Designing a nanobody against an arachnid putative beat protein

A tryptophan, set in a strand beside polar neighbours, is the most distinctive residue of this site on a putative beat protein from Arachnida. All structures and outcomes here are computed, and no experiment backs them.

Target sequence: MLSLDVPTAVMRGESIWLNCTLDLESDDLYSVKWYKNDVEFYRYLPRDNPAGQKYDLPGVYLDLERSVQGNVFLRETDLNTEGLYRCEASAESPTFQTVEGEKMIKVYVDVVKNMLCRQGSENDEQK

Starting nanobody: EVQLVESGGGVVQPGGSLRLSCVASRISVSLRPMAWYRQTPGNQRDWLATIQTSGLTNYADSVKGRFTVSRDNAKNTVYLQMNSLRPEDTALYYCRDLDDTYWGQGTLVTVSS

Computed backbone of the complex, before any changes:
């Protein structure tokens, strides 16, 4: 069973976590890979050294040190971050199963303006 | 048609604690990632913590170890337990469904002596 957590409404500039976890019970994980619009930007192969690798992709600013297995951290998203995110997770023996899931990320601009008390500090009546 | 109602804010002394609540309607908090943000005057909203559908939690460095996000699925409610509060934690706090762009009114937390 695949657990897929992707925030589908992202505010420009925020950092986000994506999570893709295969519940293997007793199976060993072979790989977890992430794609944006069918272009791979991350793979985790626990038998590799190093186990995680990233590949440059516009809008995907992956922090490899924080990303482990299928739990990846994308820094400072921008409008290029928008796209279809697909995770592919594969088990080793005995099942050798591969499962995948996908979700679309849309990027929005958060336009919440200064609160009144911040505005007041610039044109202050008092503190 | 998401509606999220934050509550539990108030005035507290430095070092104190508060627990914020976020009651959701028309969506299940267990079926999408839910997050807490805060906003101080003149700044954009800052992400603080997320609880994913799997139960995995993530925290901003500024609050890690002091804040804990949790949920009660039976009450359709997300919580933010805030400990060791500091004056710089003074802000308007929001919860958000990360699959939606809705922003509620928030709940005000003031930390002052």
């Amino acid at each position: 069973m695949l657990s897929l957590d992707v925030p589908t409404a992202v505010m420009r500039g925020e950092s986000i976590w994506l999570n893709c976890t295969l519940d293997l019970e007793s199976d060993d994980l072979y790989s977890v890979k992430w794609y944006k619009n069918d272009v791979e930007f991350y793979r985790y192969l626990p038998r590799d050294n190093p186990a995680g690798q990233k590949y440059d992709l516009p809008g995907v600013y992956l922090d490899l040190e924080r990303s482990v297995q299928g739990n990846v951290f994308l820094r400072e998203t921008d409008l290029n971050t928008e796209g279809l995110y697909r995770c592919e997770a594969s088990a080793e023996s005995p099942t050798f199963q591969t499962v995948e899931g996908e979700k679309m990320i849309k990027v929005y601009v958060d336009v919440v303006k200064n609160m009144l008390c911040r505005q007041g500090s610039e044109n202050d009546e008092q503190k | 048609e998401v509606q999220l109602v934050e509550s539990g804010g108030g005035v507290v002394q430095p070092g104190g604690s508060l627990r914020l609540s976020c009651v959701a309607s028309r969506i299940s908090v267990s079926l999408r990632p839910m997050a807490w943000y805060r906003q101080t005057p003149g700044n954009q909203r800052d992400w603080l913590a997320t609880i994913q559908t799997s139960g995995l939690t993530n925290y901003a460095d500024s609050v890690k170890g002091r804040f804990t996000v949790s949920r009660d699925n039976a009450k359709n409610t997300v919580y933010l337990q805030m400990n060791s509060l500091r004056p710089e934690d003074t802000a308007l706090y929001y919860c958000r469904d990360l699959d939606d762009t809705y922003w509620g009114q928030g709940t005000l937390v003031t930390v002052s002596s």

Numbering runs sequentially along each chain, not by an antibody scheme. At the start, the binder's Trp47 and Asn58 rest against that tryptophan, target Trp17. The binder's CDR2 loop also meets target Asp5, Asn19 and Asn71, while CDR3 runs along target Pro7, Thr8 and Ala9 and reaches Met11, Glu14 and Tyr108. Each round makes substitutions in the best nanobody so far, called the parent.

1. What does N58Y+D99E do? It gives a far poorer predicted binder, and the parent stays. In the parent, Asn58 lies against target Trp17, and Asp99 in CDR3 hydrogen-bonds to the backbone and side chain of target Thr8. The larger replacements may fit these places badly, but the variant has no reliable pose to confirm it.

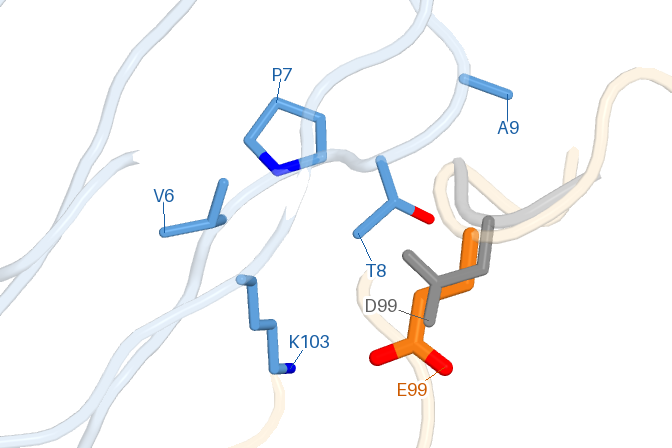
D99E is laid onto the parent's pose near target Pro7, Thr8 and Ala9, with the old side chain gray, the new one orange and target residues blue. Only one of the repeated predictions is pictured each time, with dashes for its possible hydrogen bonds; some don't hold up in repeat predictions, and the text doesn't count them.

2. How does S28I+S54R fare? The variant is a much poorer predicted binder and is dropped. The parent's Ser28 in CDR1 has no lasting contact, and Ser54 in CDR2 only grazes target Ser3, Asp5 and Asn19. Such faint contacts do not explain the loss, though arginine might crowd the edge of the site.

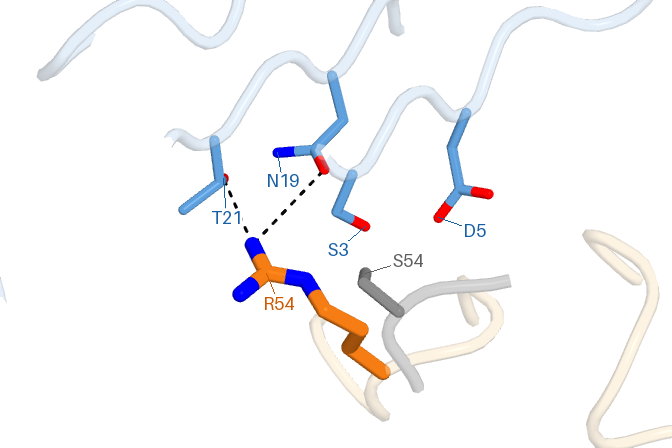
S54R is shown with target Ser3, Asp5, Asn19 and Thr21.

3. What follows from P33L+L56S? A far poorer predicted binder results, so neither is kept. Binder Pro33 in CDR1 brushes target Val6 and Pro7, while Leu56 in CDR2 leans on target Asn19 and Asn71. Losing proline could loosen the backbone, and serine offers less packing surface than leucine.

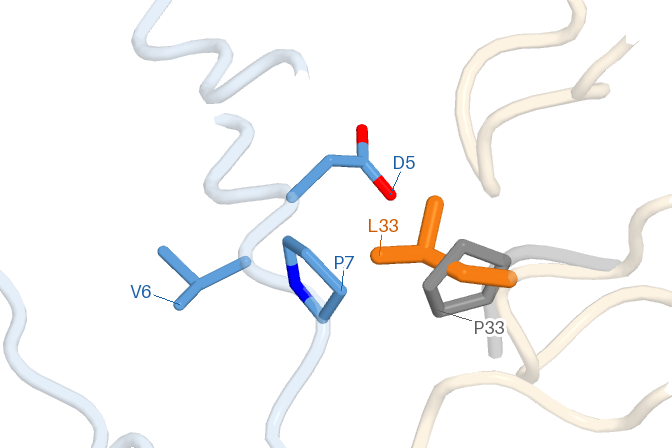
P33L is overlaid on the parent's pose beside target Asp5, Val6 and Pro7.

4. How does Q52F+T101E compare with the parent? It is a much poorer predicted binder and is set aside. The parent's Gln52 in CDR2 sits against target Asp5 and Asn19, and Thr101 in CDR3 against target Met11 and Tyr108. A nonpolar ring among polar groups, or a charge beside largely nonpolar ones, could be the mismatch.

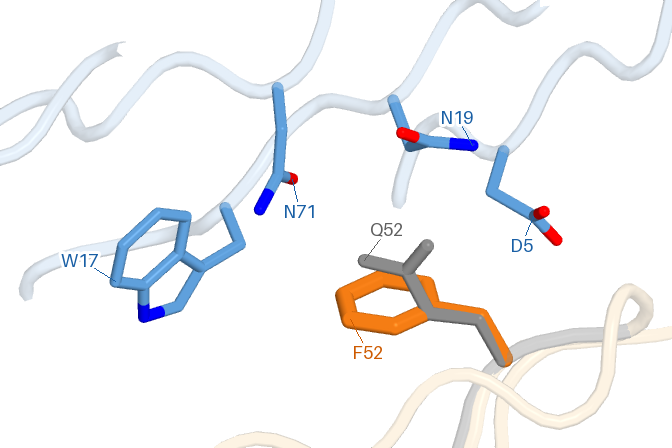
Q52F appears on the parent's pose with target Asp5, Trp17, Asn19 and Asn71.

5. What about S54T+D100Y? This pair makes a far poorer predicted binder and is discarded. Binder Ser54 only skims the target, as does Asp100 in CDR3, near target Ala9. The variant cannot be placed with confidence, and these slight contacts leave the cause open.

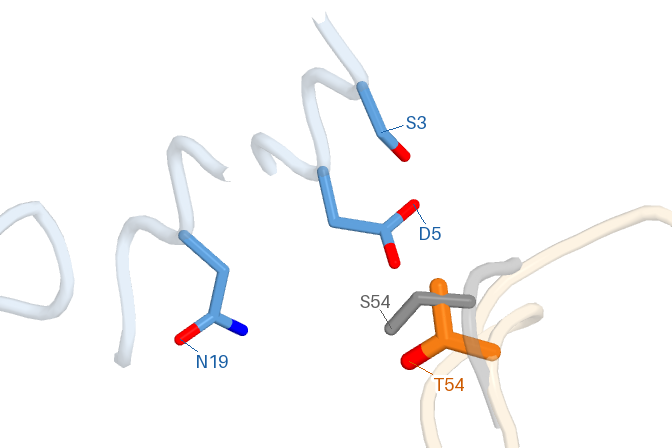
S54T is drawn beside target Ser3, Asp5 and Asn19.

6. Where does L56F+D100Y lead? It leads to a much poorer predicted binder, leaving the parent in place. Phenylalanine may be too bulky where binder Leu56 meets target Asn19 and Asn71. However, D100Y is shared with round 5 and could contribute to both results.

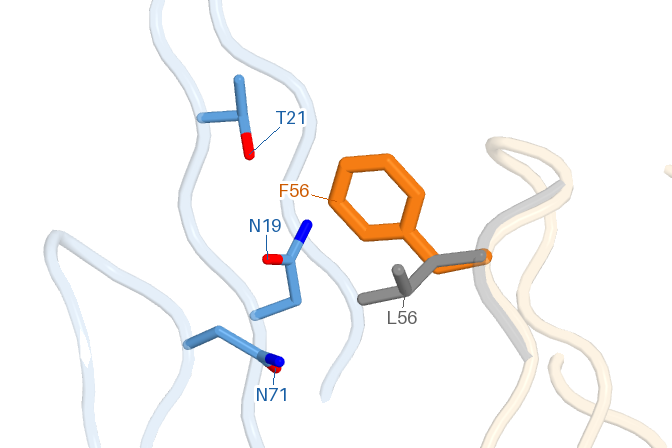
L56F is set on the parent's pose near target Asn19, Thr21 and Asn71.

7. What happens with L56H+R96I? The design becomes a far poorer predicted binder and is not kept. The parent's Arg96 in CDR3 hydrogen-bonds to the backbone of target Ala9, touches Met11 and forms a salt bridge with Glu14. Isoleucine cannot supply those polar interactions, a plausible cost, although histidine may also disturb the packing on target Asn19 and Asn71.

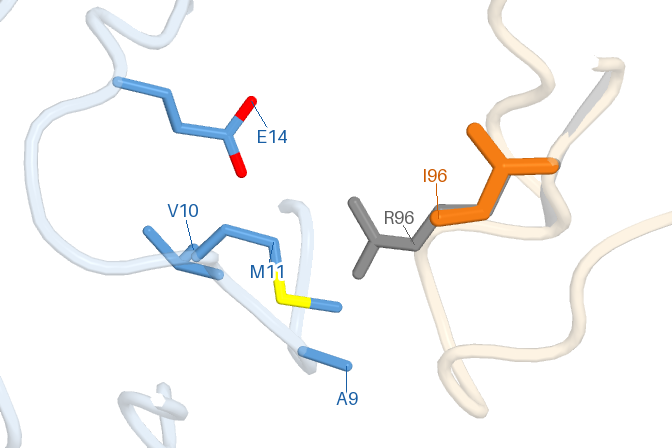
R96I is laid onto the parent's pose among target Ala9, Val10, Met11 and Glu14.

8. How does Q52R+D99Y turn out? It is a far poorer predicted binder, so the parent stands. Arginine might seem to suit target Asp5, which binder Gln52 touches, but opposite charges need suitable geometry to pair. Tyrosine meanwhile replaces the small side chain bonded to target Thr8, and either change could be responsible.

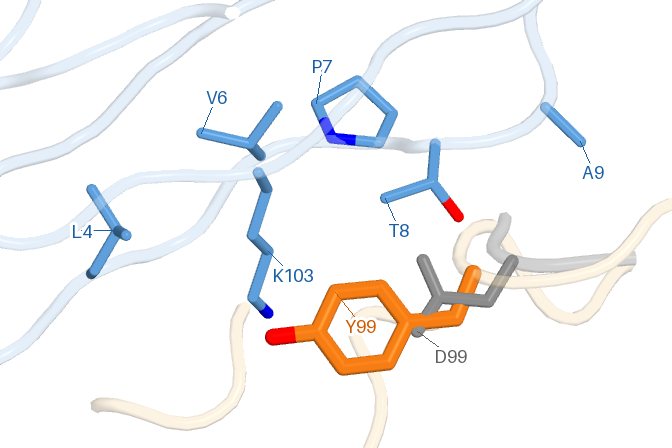
D99Y is overlaid on the parent's pose near target Pro7, Thr8 and Lys103.

9. What comes of L56T+D100Y? A much poorer predicted binder comes of it and is dropped. Threonine may not reach target Asn19 and Asn71 as binder Leu56 does. Tyrosine at binder position 100, near target Ala9, again accompanies a large loss, but its own effect is not isolated.

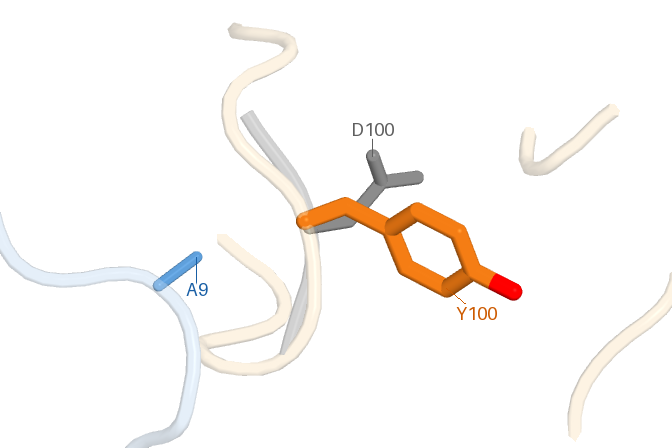
D100Y is shown on the parent's pose beside target Ala9.

10. What is the effect of S54A+N58E? The result is a far poorer predicted binder, and neither is retained. Alanine removes a hydroxyl at the rim of the interface, while glutamate puts a longer, charged side chain where binder Asn58 meets target Trp17. Partly burying that charge could be costly.

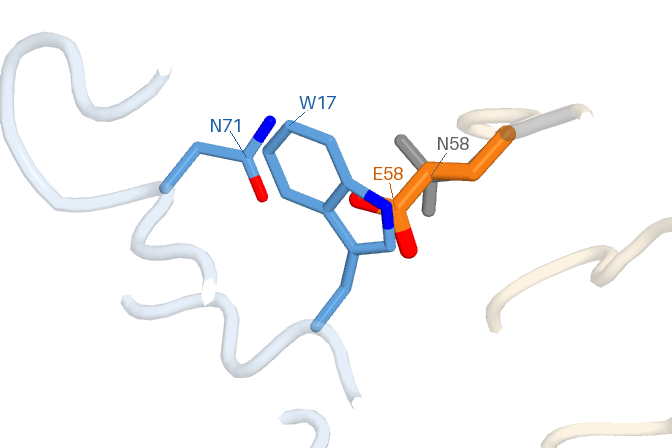
N58E is placed on the parent's pose with target Trp17 and Asn71.

11. How does the design respond to Q52M+S54T? It becomes a much poorer predicted binder, and the parent remains. Methionine is about as long as binder Gln52 but lacks its polar amide, which may matter beside target Asp5 and Asn19. Threonine adds a methyl group nearby, as in round 5, so the blame cannot be assigned.

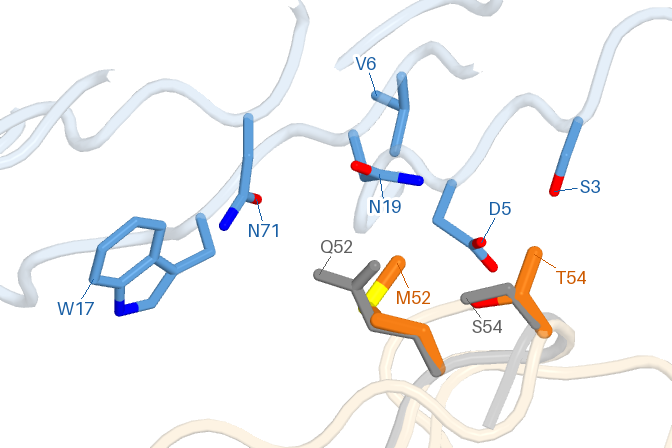
Q52M+S54T is laid onto the parent's pose near target Ser3, Asp5, Trp17 and Asn19.

12. What does T53R+L98Y bring? It yields a far poorer predicted binder and goes no further. The parent's Thr53 in CDR2 hydrogen-bonds to target Asp5 through both backbone and side chain. Its Leu98 in CDR3 covers target Pro7 and pairs backbone to backbone with Thr8 and Ala9. Larger side chains could pry either close fit apart.

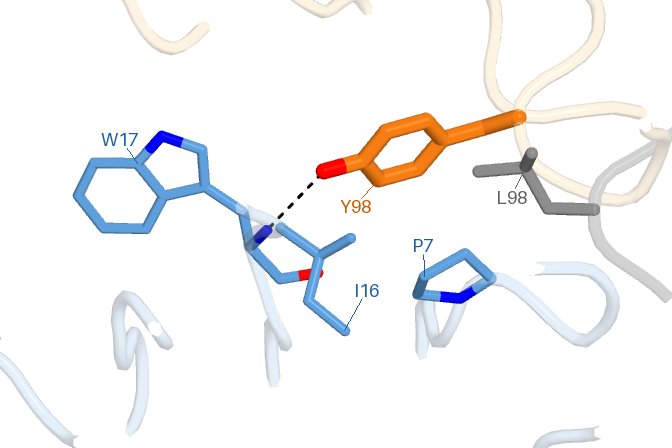
L98Y is drawn with target Pro7, Ile16 and Trp17.

13. How does Q52H+Y102F fare? It is a better predicted binder and becomes the parent. Binder His52 keeps the contacts with target Asp5 and Asn19 and adds Trp17, while position 102 in CDR3 has no steady contact before or after. Elsewhere, binder Pro33 settles against target Asp5 and binder Asn58 gains a hydrogen bond to target Asn71, though framework Arg45 loses its salt bridge to target Asp110. A compact polar ring plausibly suits this mixed polar and aromatic patch, but an indirect contribution from Phe102 remains possible.

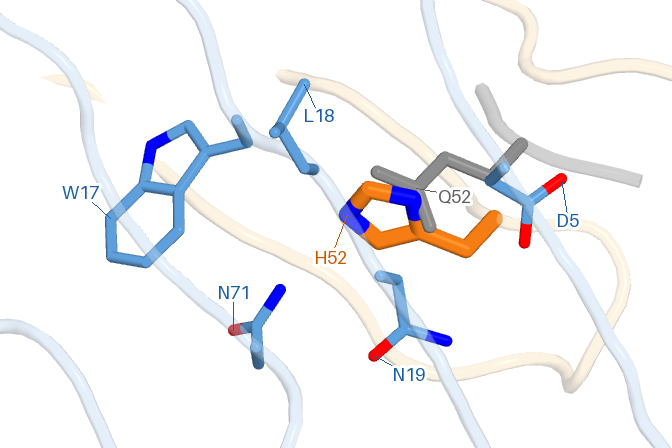
Q52H is shown among target Asp5, Trp17, Asn19 and Asn71.

14. What does P33L+T101G do to this parent? It makes a far poorer predicted binder and is discarded. Binder Pro33 now rests on target Asp5, and binder Thr101 on target Tyr108. Glycine removes a packing side chain, and both substitutions could make the backbone more flexible. The result echoes round 3 without isolating P33L.

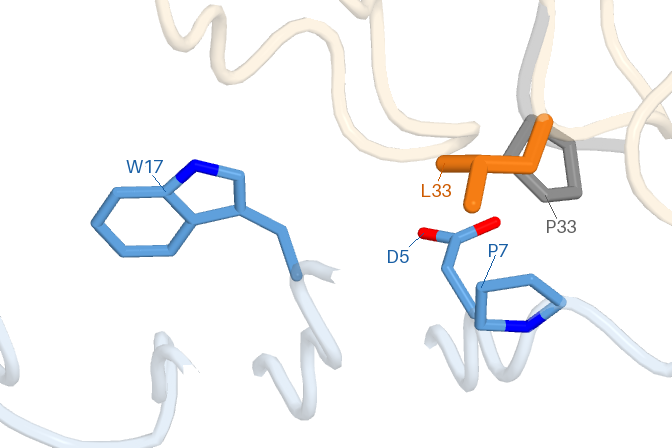
P33L is overlaid on the parent's pose beside target Asp5, Pro7 and Trp17.

15. And H52S+D99T? This variant is a much poorer predicted binder, so the parent holds. Serine is probably too short to span target Asp5, Trp17 and Asn19 as binder His52 does. Branched threonine may also fit differently where binder Asp99 bonds to target Thr8.

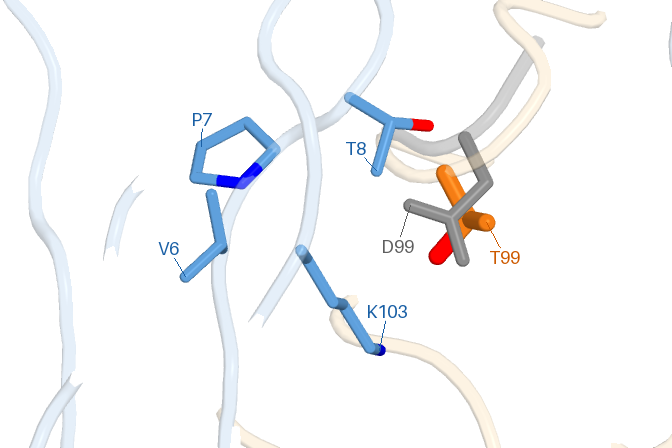
D99T appears on the parent's pose with target Val6, Pro7, Thr8 and Lys103.

16. Where does L98I+T101I leave the design? It is a poorer predicted binder and is not adopted. Binder Ile98 still touches target Pro7 but loses the backbone pairing with Thr8 and Ala9, while binder Ile101 contacts target Ala9 and Met11 as well as Tyr108. The pose shifts, breaking the hydrogen bonds from binder Tyr37 to target Glu14 and binder Ser54 to target Asn19, and parting binder His52 from target Asp5. The added packing apparently does not repay these losses.

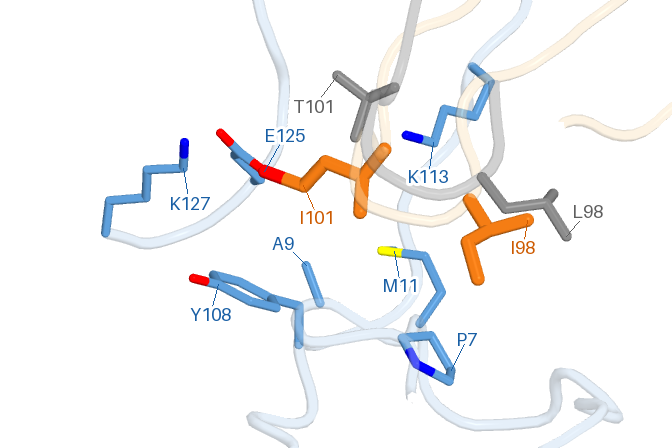
L98I+T101I is drawn with target Pro7, Ala9, Met11 and Tyr108.

17. What results from S54H+L98P? The variant is a far poorer predicted binder and is dropped. In this parent, Ser54 hydrogen-bonds to target Asn19, where histidine may not fit. Proline has no backbone amide hydrogen and could disrupt the pairing of binder position 98 with target Thr8 and Ala9.

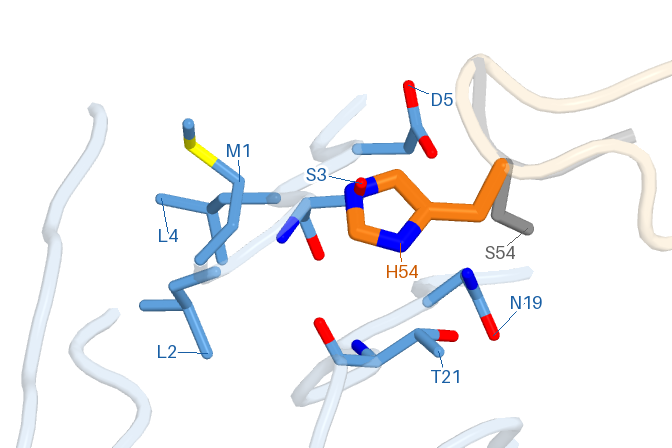
S54H is set on the parent's pose near target Ser3, Asp5, Asn19 and Thr21.

18. What happens with D99S+D100E? The design is a better predicted binder, and both substitutions are carried forward. Binder Ser99 holds target Thr8 by a backbone hydrogen bond alone, giving up the aspartate's side-chain contacts. Binder Glu100 only brushes target Ala9 and now Leu116. The pose shifts, and binder Arg45 and His52 gain hydrogen bonds to target Asn114 and Asp5 respectively, while binder Thr101 pairs backbones with target Leu116. The benefit seems to come from this repositioning, and neither substitution can be credited alone.

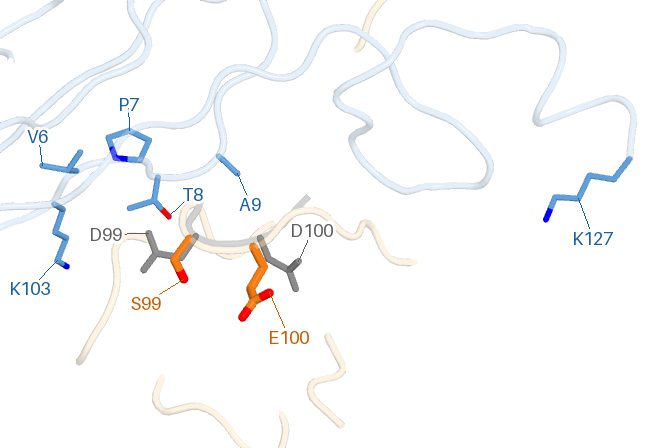
D99S+D100E is shown with target Pro7, Thr8, Ala9, Lys103 and Lys127.

The best design overall carries Q52H+D99S+D100E+Y102F. It is a far better predicted binder than the starting nanobody, with a confidently modelled interface.

Final nanobody: EVQLVESGGGVVQPGGSLRLSCVASRISVSLRPMAWYRQTPGNQRDWLATIHTSGLTNYADSVKGRFTVSRDNAKNTVYLQMNSLRPEDTALYYCRDLSETFWGQGTLVTVSS

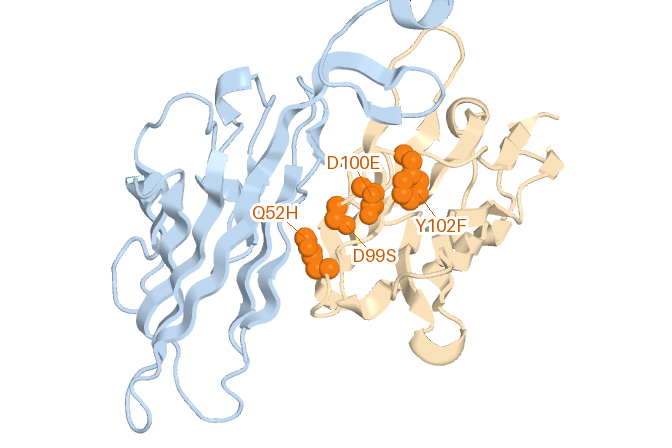
The whole final complex shows the target in pale blue and the binder in pale orange, with side chains that differ from the start as orange spheres.

What does this target want from a binder? Around target Asp5, Trp17, Asn19 and Asn71, the predictions favor modestly sized, mostly polar CDR2 side chains: a polar ring at His52, a small hydroxyl at Thr53 and a neutral amide at Asn58. Binder Pro33, Trp47 and Leu56 supply nonpolar packing. In the framework, Tyr37 hydrogen-bonds to target Glu14, and Asp61 forms a salt bridge with target Arg66.

In and around CDR3, the predictions favor backbone pairing supported by packing. Binder Leu98 lies along target Pro7 to Ala9, with the long, polar Arg96 reaching the target backbone and a small Ser99 accepted alongside an acidic Glu100. Binder Thr101 and the aromatic Phe102 and Trp103 line up with target Leu116, Met115 and Asn114, and this stretch also covers target Tyr108 and Met11.

The predictions disfavor variants that replace binder Pro33, Thr53, Ser54, Leu56, Asn58, Arg96, Leu98 or Thr101, put tyrosine at 99 or 100, or put phenylalanine, methionine, arginine or serine at 52. Because the substitutions all come in pairs, these are cautions about combinations, and any one of them might be tolerated alone.